User: The target is small ribosomal subunit protein uS8 from Nitratidesulfovibrio vulgaris.

Target sequence: MLTDPIADMLTRIRNAHLALHKEVSVPRSKMKESLAAILKQEGYIEDVATEEGSIKLTLKYFKGKPVISGLKRVSKPGRRVYVGMHEIPKVQNGLGICILSTSRGVMDGNSAHESKVGGELLCEIW

Starting binder: QSPVEEFVDNVRAALRAFREDVRGVREDGGLSRREKRRRIRALLRFFIRYQRNDLEDLEAALRQ

Computed backbone of the complex, before any changes:
Amino acid sequence: MLTDPIADMLTRIRNAHLALHKEVSVPRSKMKESLAAILKQEGYIEDVATEEGSIKLTLKYFKGKPVISGLKRVSKPGRRVYVGMHEIPKVQNGLGICILSTSRGVMDGNSAHESKVGGELLCEIW
Amino acid sequence: QSPVEEFVDNVRAALRAFREDVRGVREDGGLSRREKRRRIRALLRFFIRYQRNDLEDLEAALRQ
Repeated sequence: MLTDPIADMLTRIRNAHLALHKEVSVPRSKMKESLAAILKQEGYIEDVATEEGSIKLTLKYFKGKPVISGLKRVSKPGRRVYVGMHEIPKVQNGLGICILSTSRGVMDGNSAHESKVGGELLCEIW
Repeated sequence: QSPVEEFVDNVRAALRAFREDVRGVREDGGLSRREKRRRIRALLRFFIRYQRNDLEDLEAALRQ
């Protein structure tokens, strides 16, 4: 039983980076598609491909090291984290991003602030 | 911290965030009255969704 599908996705990405794999697949969901799209948009992964039942992420490396330096699951089942627009954290002094689930969509912290909306703080990437 | 205490903390946090976001909508001079109502309804729907999630988390923890 998968109690935290987002944590599972982040762990698979982390493990694939440690093994220096070119790609990683995760079970498909709308939430994971949104997360993957933001990771590609922000330059943390090379590409995203949707397949039947899965999402294939093409991982990005620079000089032999993953472009993603860190991944943190923030809000979890049993320990949720909700923030208003003025409480959205600045990840790594602005060098990273956070991703929120909001009433206006799943988006990075800067986009949520521009949209003047808070929500559930899903994860942080740097 | 007990599952009940965690539930109460989560409800409090969601309510605080909801109140802040509603205030921001009310104070936004660039939104029409209709747009403000639409956004506040969406915020309420998500606040209720958060309470449902918090309750499900509590029920799962107590089922052990």

Advisor: Every structure here is modeled, and every outcome is a prediction, not a measurement.

User: The first step is A17I. What happens?

Advisor: Ala17, in the binder's first helix, rests against target Val83. The variant ranks about level with the start, which remains the baseline. Isoleucine also reaches target Tyr82, Gly84 and Gly118, but binder Glu20 loses its contacts, perhaps offsetting the gain.

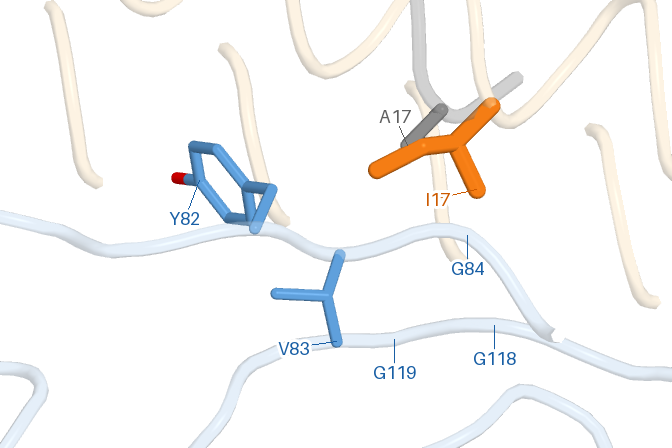
A17I beside target Tyr82, Val83, Gly84 and Gly118, with the old side chain gray, the new one orange and target residues blue. Each close-up shows one of several predicted models, with close polar atoms joined by dashes; a bond that most other predictions lack is treated as absent in the text.

User: What about A14L?

Advisor: Ala14, on the same helix, touches target Tyr82. This mutation scores far below the baseline. Leucine still meets that ring, but binder Asp21 loses its hydrogen bond to target Met85, and binder Tyr50 leaves target Gly119. The added bulk may shift the fit.

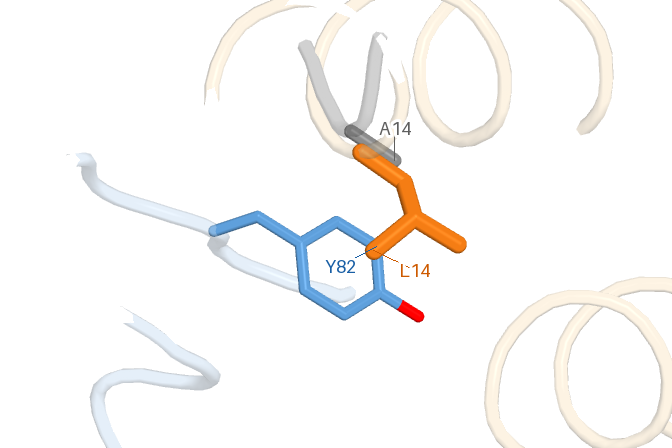
A14L next to target Tyr82.

User: And D28E?

Advisor: Asp28, in the binder's loop, forms a salt bridge with target Lys116. The design ranks lower. Glutamate only grazes the lysine, so its extra length probably misplaces the charge.

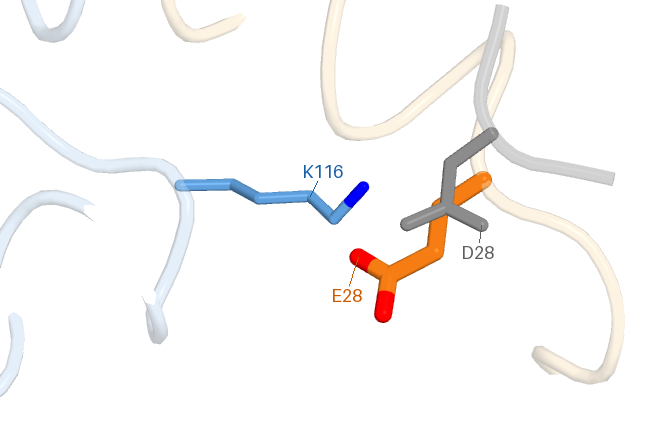
D28E with target Lys116.

User: How does D57E fare?

Advisor: Asp57, in the binder's second helix, lies against target Pro77 and Gly78, hydrogen-bonds to the Gly78 backbone and pairs with Arg80. Glutamate ranks much lower. No reliable pose emerges, though this target loop may need the shorter acid.

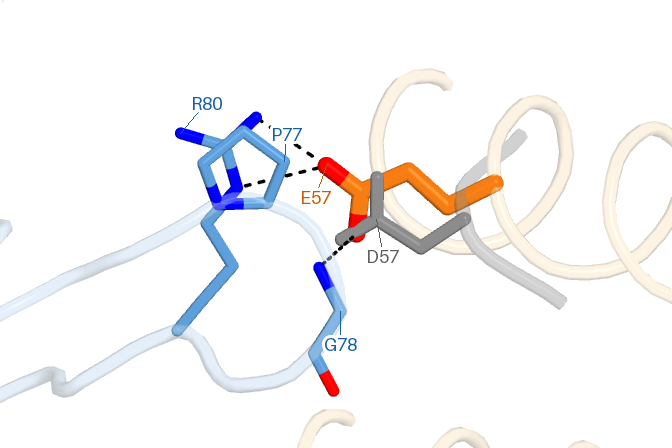
D57E near target Pro77, Gly78 and Arg80.

User: What does Y50E+D54G do?

Advisor: Both second-helix residues touch target Tyr82, with Asp54 hydrogen-bonding to it. Binder Tyr50 also meets target Gly119 and bonds to the backbones of Ser101 and Glu120. The pair scores far below the baseline. Its placement is uncertain, and neither mutation can be blamed alone.

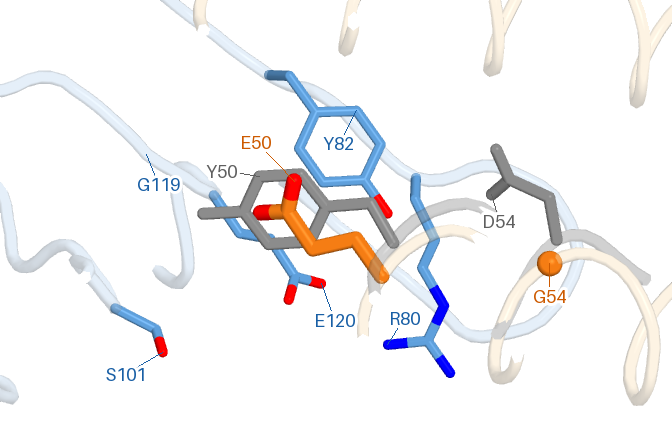
Y50E+D54G among target Arg80, Tyr82, Ser101 and Glu120.

User: And Y50K?

Advisor: This replaces the same tyrosine, with its ring packing and backbone bonds. The variant ranks far higher and becomes the baseline. Lysine stays against target Tyr82, hydrogen-bonds to Ser101 and forms a salt bridge with Glu120. A flexible hydrocarbon stem with a positive tip probably suits a site offering both a ring and an acid.

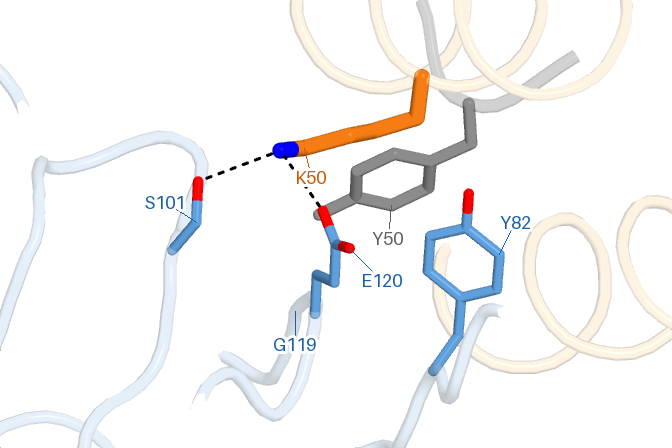
Y50K beside target Tyr82, Ser101, Gly119 and Glu120.

User: From there, what about K50W?

Advisor: Binder Lys50 engages target Tyr82, Ser101 and Glu120. Tryptophan scores below it. The new ring lies against target Tyr82 and Gly119, which apparently does not repay the lost hydrogen bond and salt bridge.

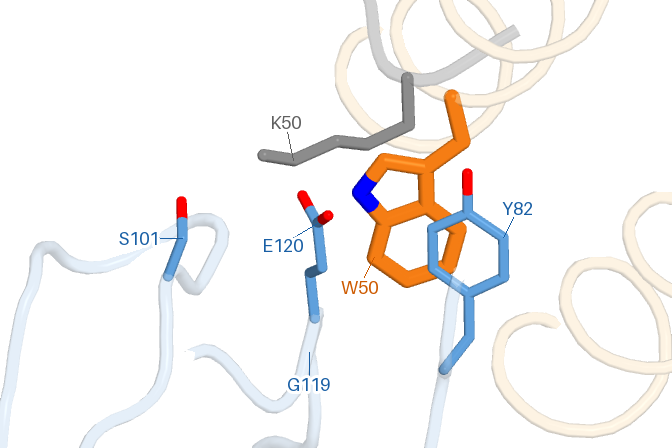
K50W with target Tyr82, Ser101, Gly119 and Glu120.

User: What comes of D54A+D57E?

Advisor: Binder Asp54 bonds to target Tyr82, while binder Asp57 holds the target's Pro77, Gly78 and Arg80. Together the mutations rank far lower. Alanine makes no lasting contact, and glutamate keeps Pro77 and the Arg80 salt bridge but loses Gly78. Either missing hydrogen bond could matter.

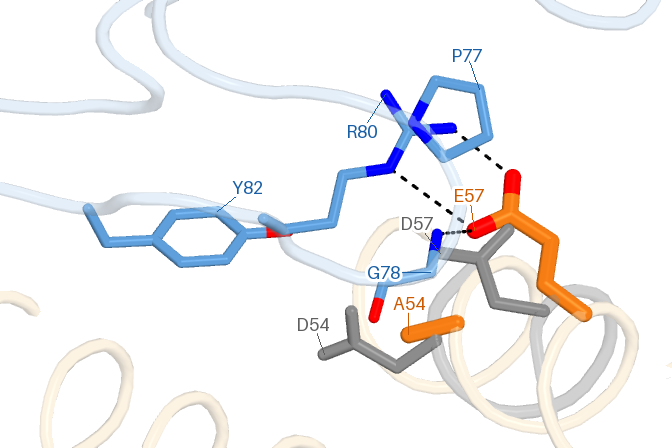
D54A+D57E near target Pro77, Gly78, Arg80 and Tyr82.

User: And E6A+D57N?

Advisor: Glu6, in the binder's first helix, pairs with target Arg79, as binder Asp57 does with target Arg80. This step falls far below the baseline, without a dependable pose. Removing acids beside two arginines plausibly costs attraction, but the effects cannot be separated.

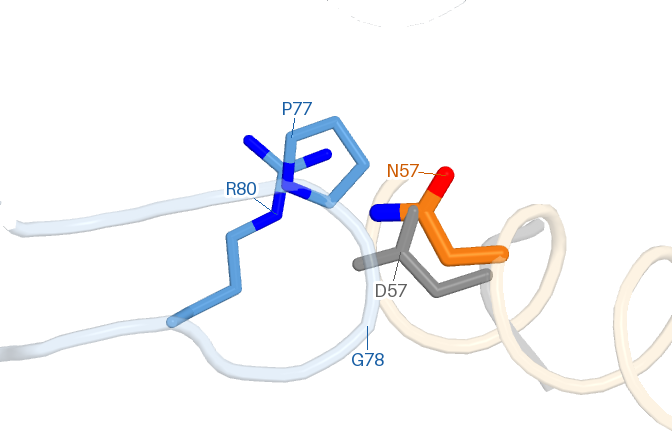
D57N, with the variant laid onto the earlier design's pose, beside target Pro77, Gly78 and Arg80.

User: How about F46L?

Advisor: Phe46, in the binder's second helix, covers target Ser101, Thr102, Ser103 and Gly119. Leucine ranks much lower. Its contacts are unresolved, but a branched side chain may cover this stretch less well than a flat ring.

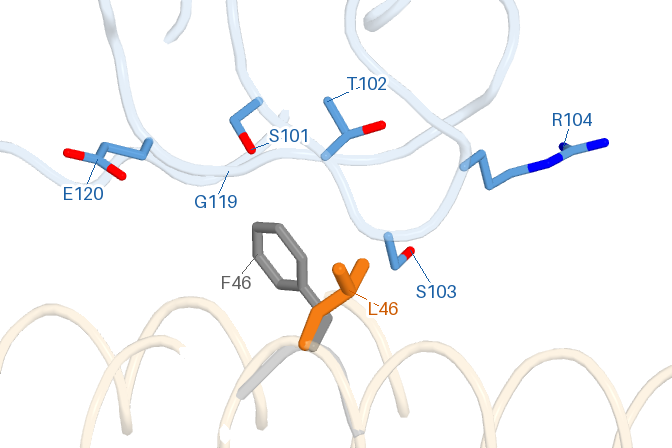
F46L superimposed on the earlier design's pose, with target Ser101, Thr102, Ser103 and Gly119.

User: What happens with D54K?

Advisor: Binder Asp54 touches and hydrogen-bonds to target Tyr82. The charge reversal scores far below the baseline. The binder cannot be placed with confidence; lysine may forfeit that bond and repel nearby target Arg80.

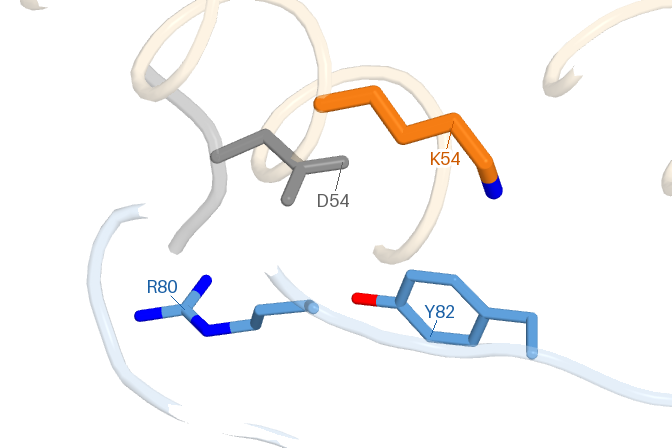
D54K alongside target Arg80 and Tyr82.

User: And K50H+D57S?

Advisor: Binder Lys50 and Asp57 form salt bridges with target Glu120 and Arg80, respectively. The result ranks far lower and has no settled pose. Shorter, largely neutral side chains probably sustain neither bridge, though each mutation's share is unknown.

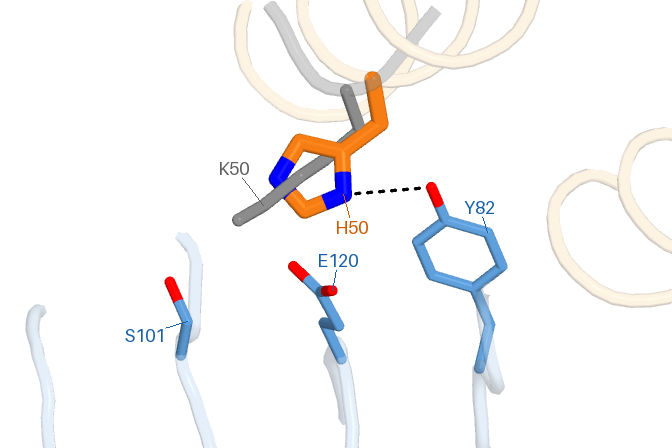
K50H near target Tyr82, Ser101 and Glu120.

User: What about K50G?

Advisor: The binder's lysine reaches target Tyr82, Ser101 and Glu120. Without it, the design scores far below the baseline. Glycine manages only a backbone hydrogen bond to Tyr82, and may also loosen the helix.

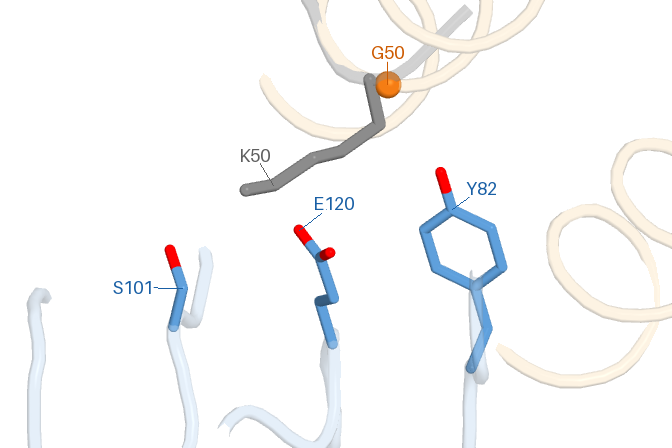
K50G with target Tyr82, Ser101 and Glu120.

User: How does A14L do on this baseline?

Advisor: Binder Ala14 still touches target Tyr82. Here the mutation ranks higher and is carried forward. Leucine keeps that contact, and binder Arg39 comes against target Arg104. The two A14L steps differ only at binder position 50, so lysine may leave room around Tyr82 that tyrosine does not.

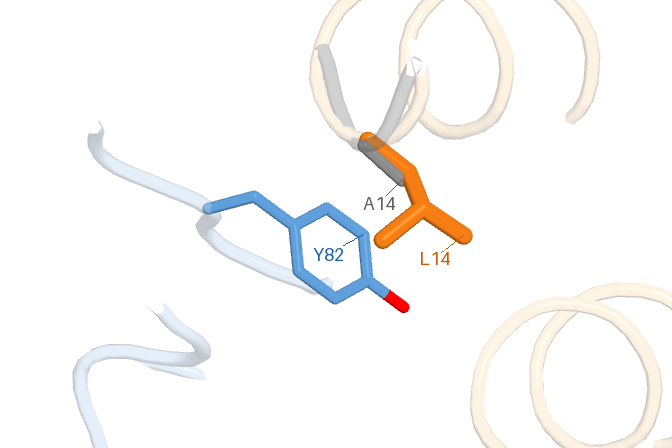
A14L beside target Tyr82.

User: And A17I+Q51V?

Advisor: Binder Ala17 now just brushes target Tyr82, Val83 and Gly84, while Gln51, in the binder's second helix, has no persistent target contact. The pair scores above the baseline, and both are kept. Isoleucine settles against those residues and target Gly118; valine stays off the interface. Fuller packing is a plausible cause, but A17I alone made little difference earlier, so valine or the changed background may contribute.

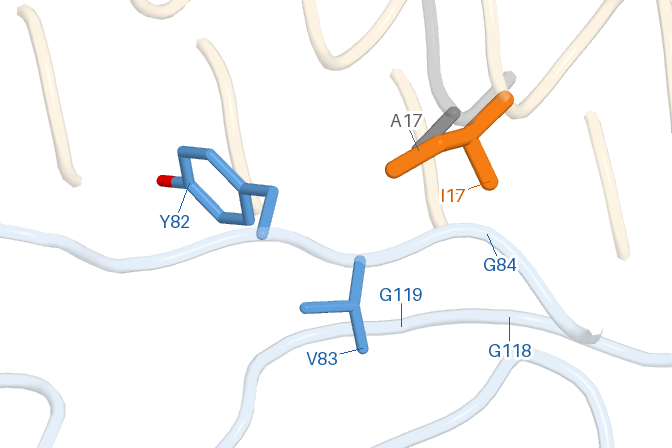
A17I among target Tyr82, Val83, Gly84 and Gly118.

User: What does L14W do?

Advisor: Binder Leu14 leans on target Tyr82. With tryptophan, the design ranks far lower. There is no trustworthy pose to explain why, though the double ring may be too large.

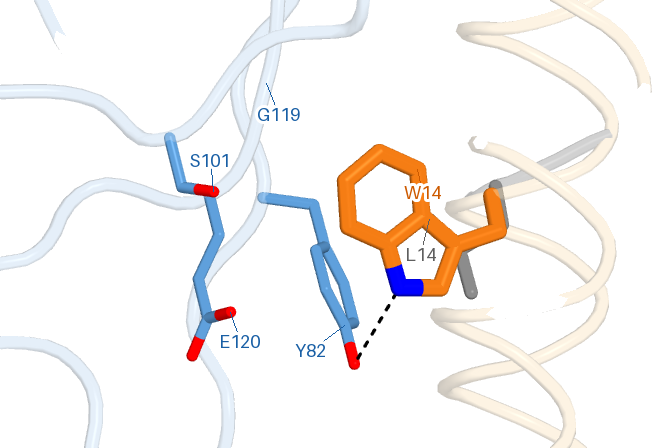
L14W near target Tyr82, Ser101, Gly119 and Glu120.

User: And I17E?

Advisor: Binder Ile17 fits against target Tyr82, Val83, Gly84 and Gly118. Glutamate scores far below it. It hydrogen-bonds to the Gly84 backbone but sits near target Glu87, whose salt bridge with binder Arg16 disappears. Binder Asp21 also loses target Val117 and Gly118. Repulsion and lost packing probably outweigh the new bond.

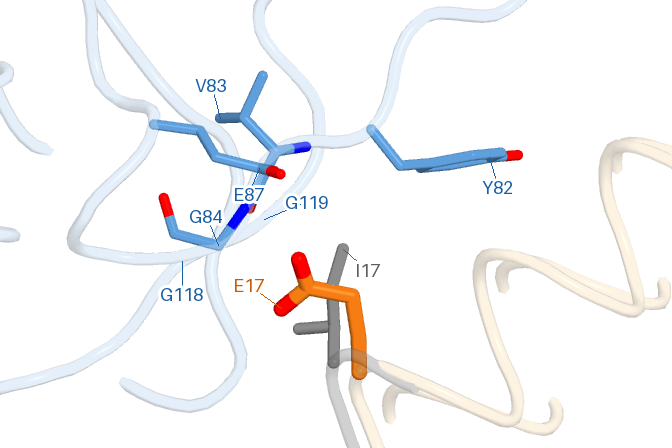
I17E with target Tyr82, Val83, Gly84, Glu87 and Gly118.

User: Which design is best overall?

Advisor: The one carrying A14L+A17I+Y50K+Q51V, which ranks far higher than the start and has a confidently predicted interface.

Its sequence: QSPVEEFVDNVRALLRIFREDVRGVREDGGLSRREKRRRIRALLRFFIRKVRNDLEDLEAALRQ

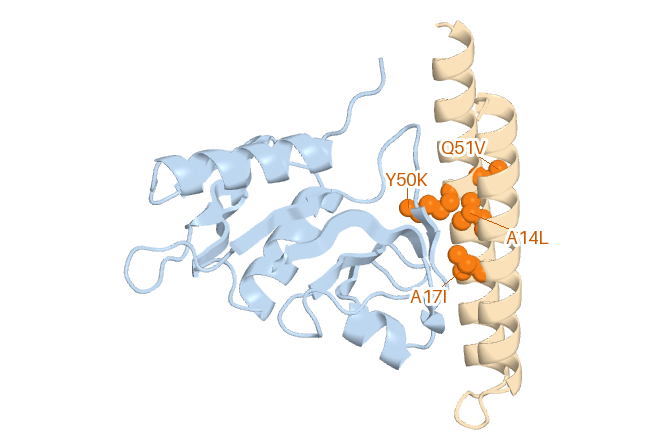
The whole complex, with the target pale blue, the binder pale orange and side chains that differ from the start as orange spheres.

User: What does this target want from a binder?

Advisor: The predictions favor surrounding target Tyr82 from both helices. On the binder's first helix, that means medium-sized hydrophobic residues: Leu14, provided Lys50 accompanies it, and Ile17, whose benefit appears only in the step shared with Val51. Binder Arg16 and Asp21 add polar contacts with target Glu87 and Gly118, though neither is varied.

On the second helix, they favor aromatic Phe46 over target Ser101 to Ser103, positive Lys50 reaching target Glu120, and short acids at 54 and 57. Binder Asp54 bonds to target Tyr82, and binder Asp57 to target Gly78 and Arg80.

They disfavor tryptophan at binder position 14, glutamate at 17, leucine at 46, lysine at 54 and giving up Lys50. Even lengthening Asp28 or Asp57 to glutamate ranks lower, suggesting that a charge needs the proper reach as well as the proper sign.